# Editing a minibinder against rice nuclease CAN1

The target is the TNase-like domain of the probable staphylococcal-like nuclease CAN1 from Oryza sativa subsp. japonica.

Target sequence: HTLPVDAKAVADGDTITVYIDTADPRESGNVPREIQKAAAERTRARAARDYQKADGLQKMIADAGYRQVPNARGEEVLAKKYRIRLRGIDAPESAMPYGKEAKEALLKMVQGKSLKVYVYDEDRYGRCVGDIYCDGVFVQEQMLKKGCAWHYTAYDQRPELAKWEKQAQSGRKGLWAA

Starting binder: SRFEEAARRYAAEEKGRRDPEFVLLERARAPKGEWALYAVRDRGRRFTVAAMYHYRLNAFKVYAQRLQ

Here is the predicted structure of the unmutated complex.
């Protein structure tokens, strides 16, 4: 499970940034000791109001793919940043017609929620290609049914994706409203 | 253009509009592809058609929205 998704996490209708608390056993062994030390040092530097040192440590942590973020209880934790490409769907980019609407639909579904992510691959840009679930709901299913994305047939041949896309087409949802 | 051809083909095949009026509204490049947006008028109906050439798929994606 991810930490709660914030408003800035959704880049467009098929890409989302999530954070996994490094206390999670799946992540704890992967954290470099230098980054653990840098996180502790950054906390001390901020407490001492040494913001120049804190900013330098934040950059080192971020360059390694980590960030200190609040958890659901408001406690600051060290988390691993993951960029997730939603598997099986393709949404118009934010600048394209209907792109902002697709982005907003995804954000509305997931904002403030903890997600369950199943990773199947990594693309050439370092994104995890995966399925995401929110409150037991398959998010790609909802994006397709709402007409906010196309089925990405070249990369995922699951028949239920095509069925959900056709459902949106028949109902004249989103991309098929006209 | 190839974008107008794709848009006209969509209008004919998917909406049954053989020769509607097309007006280019916008054309731009984005990381996924290049796209063009057209205003389309046929027999009093008005809608927009977007045609996007998807670089990785080497294919056009075409879709429509009603005006207002």
């Amino acid at each position: 499970h991810t930490l709660p998704v914030d408003a800035k996490a959704v880049a467009d209708g098929d890409t989302i940034t999530v954070y996994i608390d490094t206390a999670d056993p799946r992540e704890s062994g992967n954290v470099p000791r230098e980054i653990q030390k840098a996180a502790a040092e950054r906390t001390r530097a901020r407490a001492a109001r040494d913001y120049q040192k804190a900013d330098g440590l934040q950059k080192m942590i971020a360059d390694a793919g980590y960030r200190q973020v609040p958890n659901a209880r408001g406690e600051e934790v060290l988390a691993k940043k993951y960029r997730i490409r939603l598997r099986g769907i393709d949404a118009p980019e934010s600048a394209m017609p209907y792109g902002k609407e697709a982005k907003e639909a995804l954000l509305k579904m997931v904002q403030g929620k903890s997600l369950k992510v199943y990773v199947y691959d990594e693309d050439r840009y370092g994104r995890c290609v995966g399925d995401i679930y929110c409150d037991g709901v398959f998010v790609q299913e909802q994006m397709l049914k709402k007409g906010c994305a196309w089925h990405y047939t070249a990369y995922d041949q699951r028949p239920e994706l095509a069925k959900w896309e056709k459902q949106a087409q028949s109902g004249r949802k989103g991309l098929w409203a006209a | 253009s190839r974008f107008e051809e794709a848009a006209r083909r969509y209008a004919a095949e998917e909406k049954g509009r053989r020769d509607p009026e097309f007006v280019l509204l916008e054309r731009a490049r984005a990381p996924k592809g290049e796209w063009a947006l057209y205003a389309v008028r046929d027999r009093g109906r008005r809608f927009t058609v977007a045609a996007m050439y998807h670089y990785r798929l080497n294919a056009f994606k075409v879709y429509a929205q009603r005006l207002q």

All structures and outcomes here are computed predictions, not measurements.

## Mutant 1

Is K61I/Q65P/R66P expected to be affinity-enhancing or affinity-reducing?

Prediction: Enhancing. The starting binder has no reliable placement on the target, but this mutant does. Its Ile61 lies against target Trp150, whose ring probably suits a hydrophobic neighbor better than a charged lysine. In the binder's terminal loop, Pro66 rests on target Tyr98 and Ala177, while Pro65 only grazes the surface. The prolines may stiffen this loop, though no edit can be credited alone. This mutant becomes the template, the best design so far and the base for further edits.

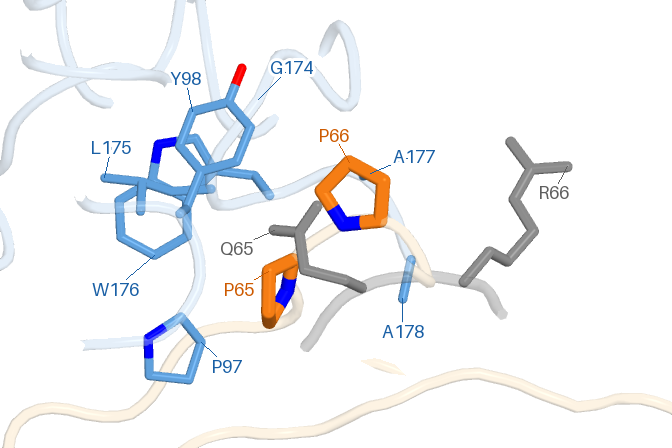
Q65P/R66P beside target Pro97, Tyr98 and Gly174 to Ala178, with old side chains gray, new ones orange and target residues blue. The close-ups each come from a single predicted structure, whose polar contacts are dashed; the discussion ignores those that don't recur across predictions.

## Mutant 2

Is Y63F/P65Q/P66R deleterious to binding of the target?

Prediction: Probably yes, so the template stays. Binder Phe63 keeps most of the tyrosine's packing, but loses target Met96 and has no hydroxyl to hydrogen-bond with the Pro97 backbone. Binder Gln65 gains a hydrogen bond to the target's Gly174 backbone, while Arg66 gives up the proline's packing and brings a positive charge near target Arg172.

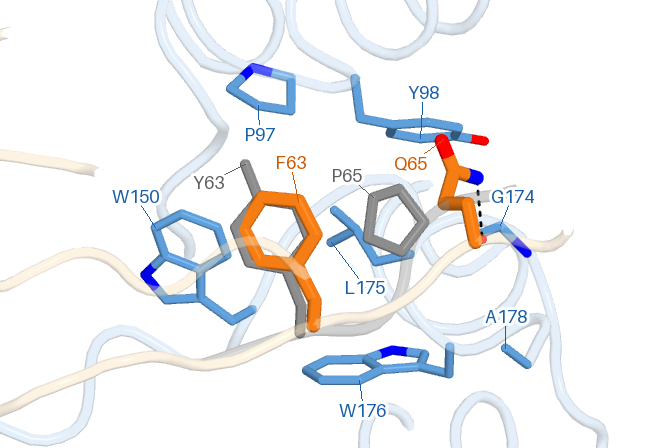
Y63F/P65Q with target Pro97, Tyr98, Trp150 and Gly174 to Trp176.

## Mutant 3

In terms of binding, is W35F/L37S/A64M an improvement or a regression over the template?

Prediction: A regression. The binder can no longer be placed with confidence. In the template, Trp35 and Leu37 cover target Pro97, and Trp35 also meets target Met96. Smaller side chains may leave this hydrophobic patch exposed, and methionine may fit poorly where binder Ala64 lies close to the target's backbone.

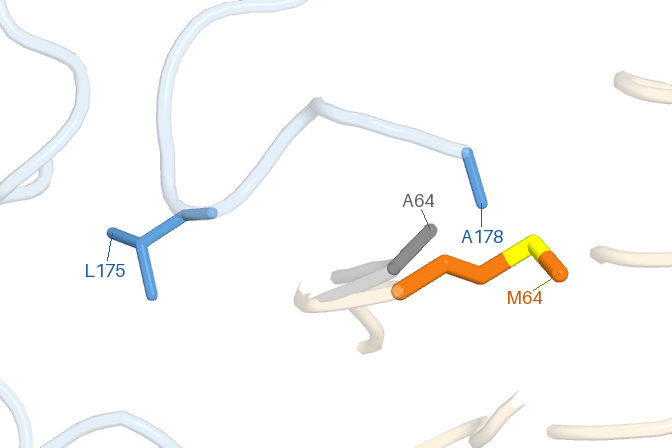
A64M near target Leu175 and Ala178.

## Mutant 4

Is R45Q/H54I/Q68H expected to enhance or reduce affinity?

Prediction: Expected to reduce it. Binder His54 hydrogen-bonds to target Asp90; isoleucine cannot, and instead touches target Trp150 in a shifted pose. Binder Gln45 and His68 make no lasting contact. Losing the Asp90 bond may outweigh removing binder Arg45 from beside target Arg172, although the shift makes the cause hard to assign.

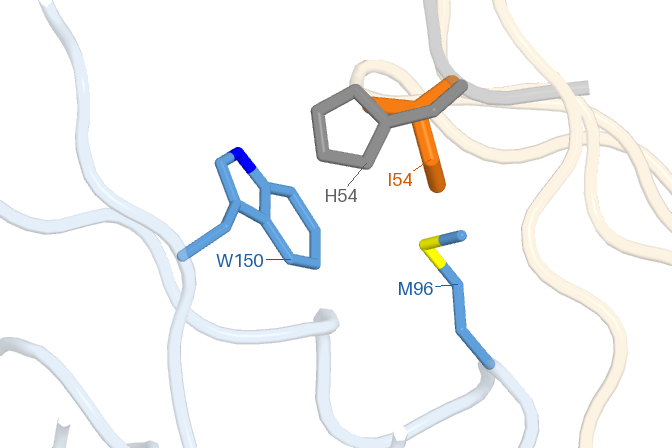
H54I near target Met96 and Trp150, with the old binder laid onto the new pose.

## Mutant 5

Is W35I/A50M/R56M deleterious to binding?

Prediction: Yes, severely. No dependable pose remains. The edits remove the binder's Trp35 ring from target Met96 and Pro97, enlarge binder Ala50 where it already touches that proline, and take away the arginine that hydrogen-bonds to target Tyr155. Lost contacts and crowding could both contribute.

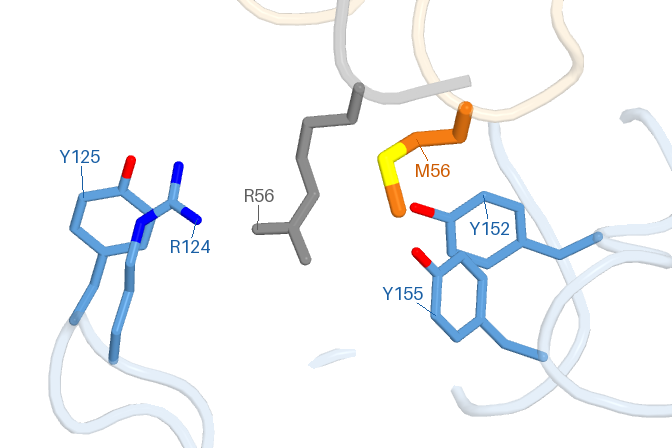
R56M with target Arg124, Tyr125, Tyr152 and Tyr155.

## Mutant 6

For binding, is L37E/L57M/A64S an improvement or a regression?

Prediction: Neither; it performs on par, and the template is kept. Binder Glu37 still touches target Pro97, presumably through its nonpolar stem, and Met57 takes over the leucine's contact with target Tyr152. Binder Ser64 preserves the backbone hydrogen bonds to target Leu175, Ala177 and Ala178. Each replacement seems to do its predecessor's job.

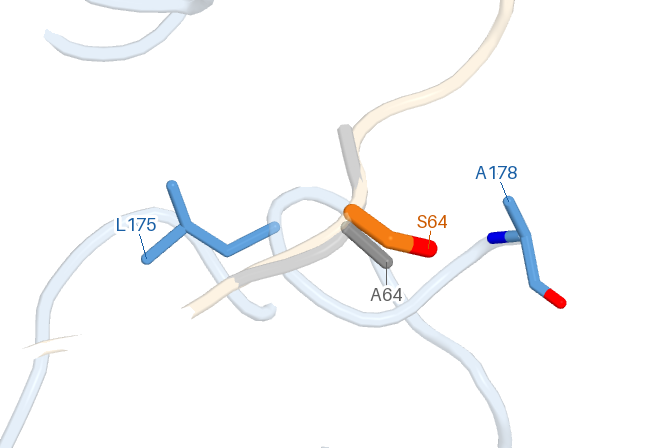
A64S beside target Leu175 and Ala178.

## Mutant 7

Is K15I/W35M/A64W expected to be affinity-enhancing or affinity-reducing?

Prediction: Strongly reducing. The mutant has no trustworthy docked position. It lacks binder Lys15, which hydrogen-bonds to the target's Ala178 backbone, and the Trp35 ring that covers target Met96 and Pro97. Tryptophan may also be too bulky for the close backbone pairing at binder position 64.

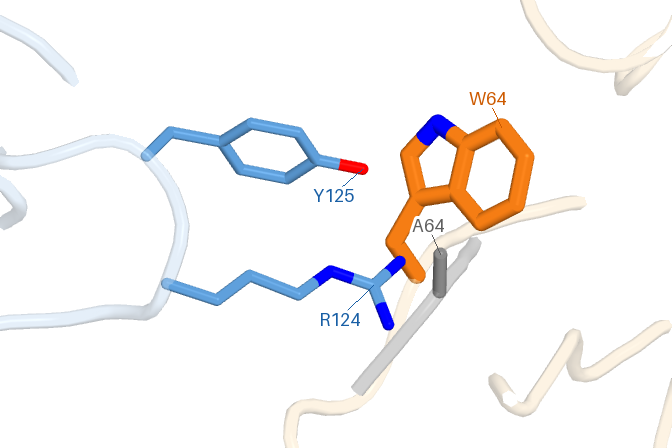
A64W with target Arg124 and Tyr125, the old binder laid onto the new pose.

## Mutant 8

Is E14R/K15F/A64P deleterious to binding of the target?

Prediction: No; it is slightly advantageous. Binder Arg14 replaces a glutamate with no stable contact and takes over Lys15's hydrogen bond to the target's Ala178 backbone, though it too sits near target Arg172. Binder Phe15 leans on that same alanine. Binder Pro64, lacking an amide hydrogen, keeps backbone bonding only with target Ala177 but adds packing against target Trp176. Packing and rigidity may repay the lost bonds. This mutant becomes the template.

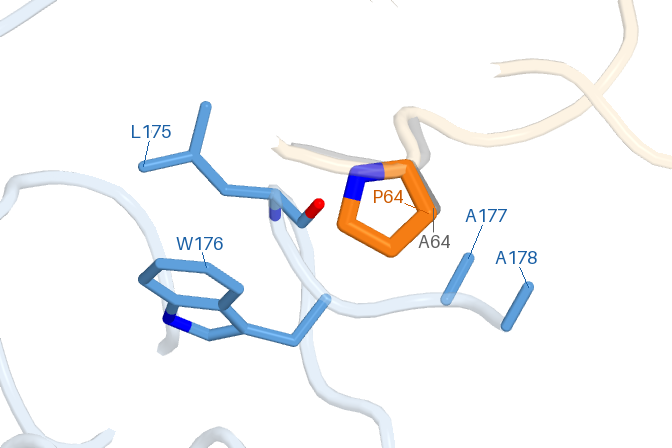
A64P against target Leu175 to Ala178.

## Mutant 9

In terms of binding, is W35F/P64M/L67A an improvement or a regression over the template?

Prediction: A regression. Binder Met64 bonds to the backbone of target Leu175 instead of Ala177 and loses target Trp176, while binder Phe15 and Phe47 come away from target Ala178. Binder Phe35 still reaches target Met96 and Pro97, with a smaller ring, and position 67 has no steady partner either way. A looser fit around target Ala178 is a plausible cause.

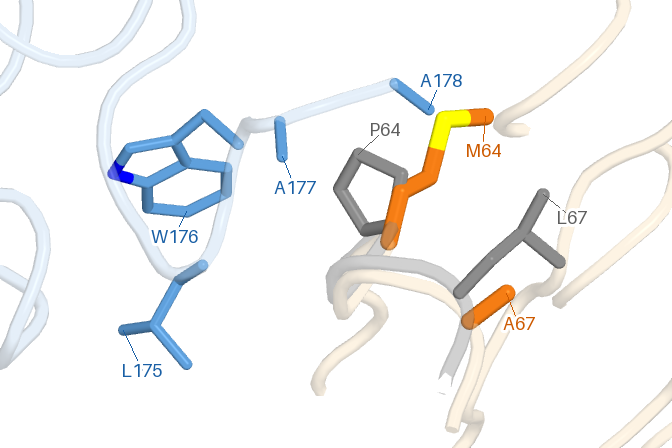
P64M/L67A with target Leu175 to Ala178.

## Mutant 10

Is R14E/P64A/P66R expected to enhance or reduce affinity?

Prediction: Expected to reduce it slightly. Binder Glu14 forms a salt bridge with target Arg172, and Ala64 recovers its earlier backbone bonds but loses target Trp176. Binder Arg66 hydrogen-bonds to the target's Ala177 backbone yet gives up the proline's contacts with target Tyr98 and Gly174. The polar gains apparently fall just short of what the replaced residues provide.

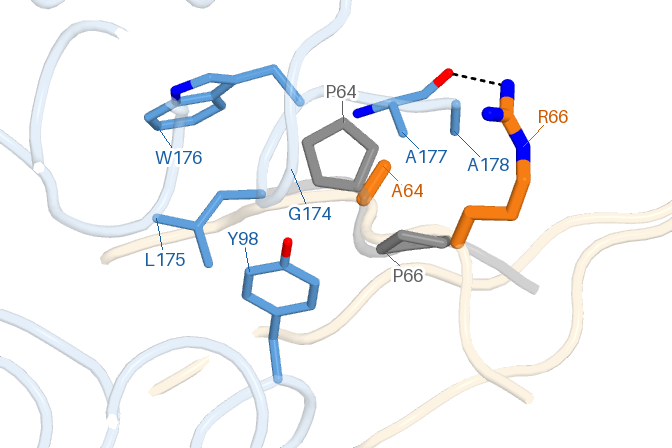
P64A/P66R beside target Tyr98 and Gly174 to Ala178.

## Mutant 11

Is R14V/Y63F/P65V deleterious to binding?

Prediction: Yes, highly deleterious. The binder's placement becomes uncertain. Its Val14 and Phe63 cannot make the template's side-chain hydrogen bonds to the backbone of target Ala178 and Pro97, and its Pro65, which rests on target Pro97, is gone. As in mutant 2, the tyrosine hydroxyl may matter, but both mutants also replace Pro65.

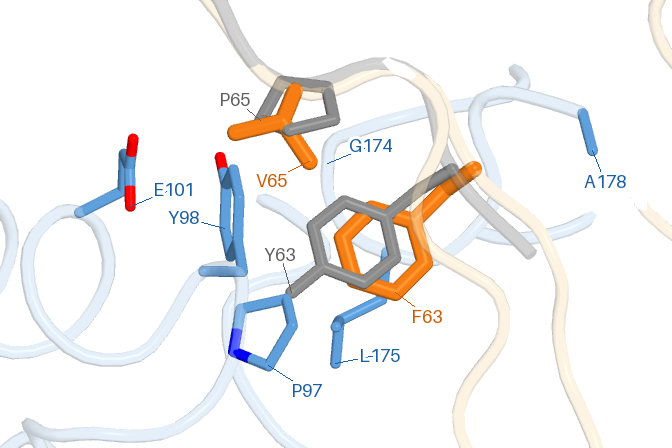
Y63F/P65V near target Pro97, Tyr98, Leu175 and Ala178, with the old binder laid onto the new pose.

## Mutant 12

For binding, is R14T/P31H/W35D an improvement or a regression?

Prediction: A large regression. No convincing pose emerges. Binder Asp35 puts a charge where tryptophan covers the target's nonpolar Met96 and Pro97, which is likely costly. Binder Thr14 is probably too short to reach target Ala178, and the effect of replacing binder Pro31, which touches target Glu93, cannot be separated out.

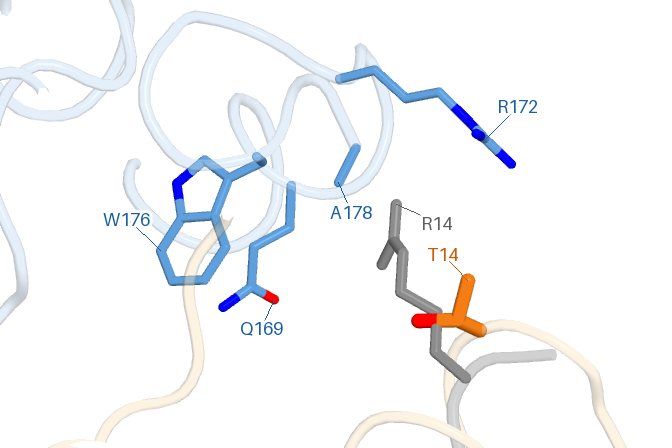
R14T with target Gln169, Arg172, Trp176 and Ala178.

## Mutant 13

Is A59E/I61M/P64V expected to be affinity-enhancing or affinity-reducing?

Prediction: Neither, so the template stays. Binder position 59 remains without a steady contact, and Met61 keeps a hydrophobic side chain on target Trp150. Binder Val64 touches target Trp176 and Ala178 as proline does, and restores backbone bonds to target Leu175 and Ala178. That gain may be offset as binder Pro65 leaves target Pro97.

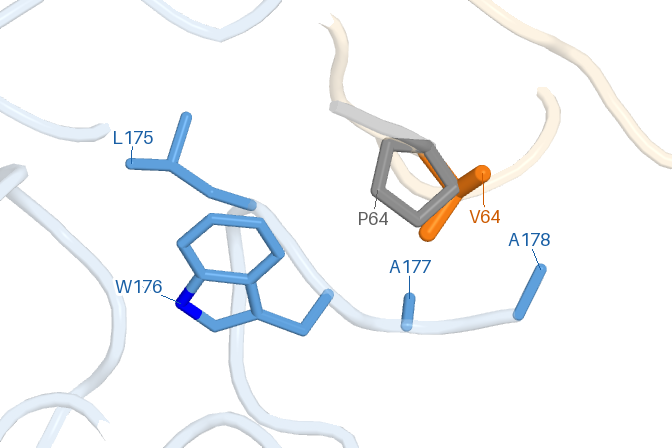
P64V against target Leu175 to Ala178.

## Mutant 14

Is P31N deleterious to binding of the target?

Prediction: No; it is advantageous. Binder Pro31 simply rests against target Glu93, whereas Asn31 hydrogen-bonds to it through the binder's backbone. The benefit of this lone edit may therefore come from the amide hydrogen that proline lacks, more than from the asparagine side chain. Binder Leu57 also gains contact with target Tyr155. This mutant becomes the template.

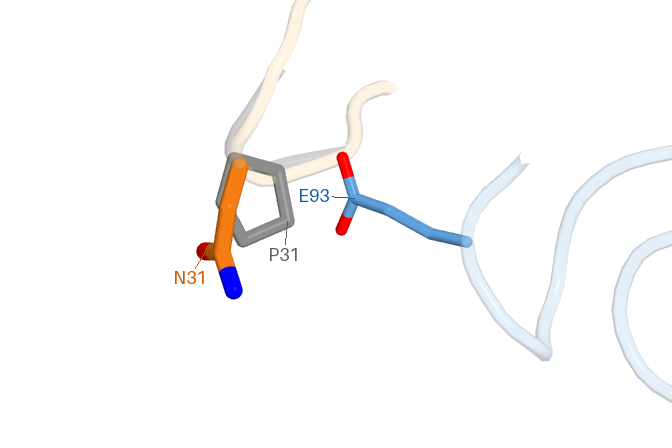
P31N beside target Glu93.

## What the target wants from a binder

Mutant 14 is the best design overall and is predicted to bind far better than the start, with moderate confidence in its modelled interface. It carries E14R/K15F/P31N/K61I/A64P/Q65P/R66P.

Final binder: SRFEEAARRYAAERFGRRDPEFVLLERARANKGEWALYAVRDRGRRFTVAAMYHYRLNAFIVYPPPLQ

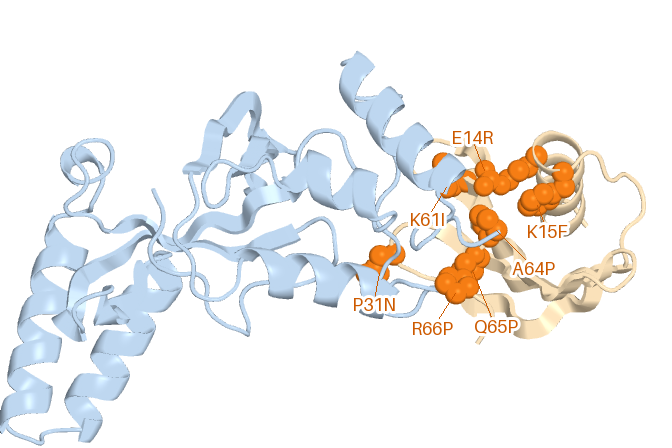
The final complex, with the target pale blue, the binder pale orange and side chains that differ from the start as orange spheres.

The predictions favor hydrophobic cover for target Met96, Pro97 and Trp150, supplied by binder Trp35, Leu37, Met52, Ile61 and Tyr63, with the tyrosine also bonding to the target's backbone. Glutamate at 37 and methionine at 61 appear tolerated. Along the target loop from Gly174 to Ala178, they favor proline at binder positions 65 and 66 and a compact residue at 64, where proline, alanine, serine and valine all seem to fit. Binder Arg14 and Phe15 meet the end of that loop.

Polar contacts surround this core. The binder's backbone at 31 bonds to target Glu93, its Lys32 pairs with target Asp14 and Asp90, its His54 bonds to target Asp90, and its Arg56 to target Tyr155.

The predictions disfavor replacing binder Trp35, His54 or Tyr63, placing methionine or tryptophan at 64, and returning arginine to 66. Each of these cautions is inferred from mutants carrying several edits at once.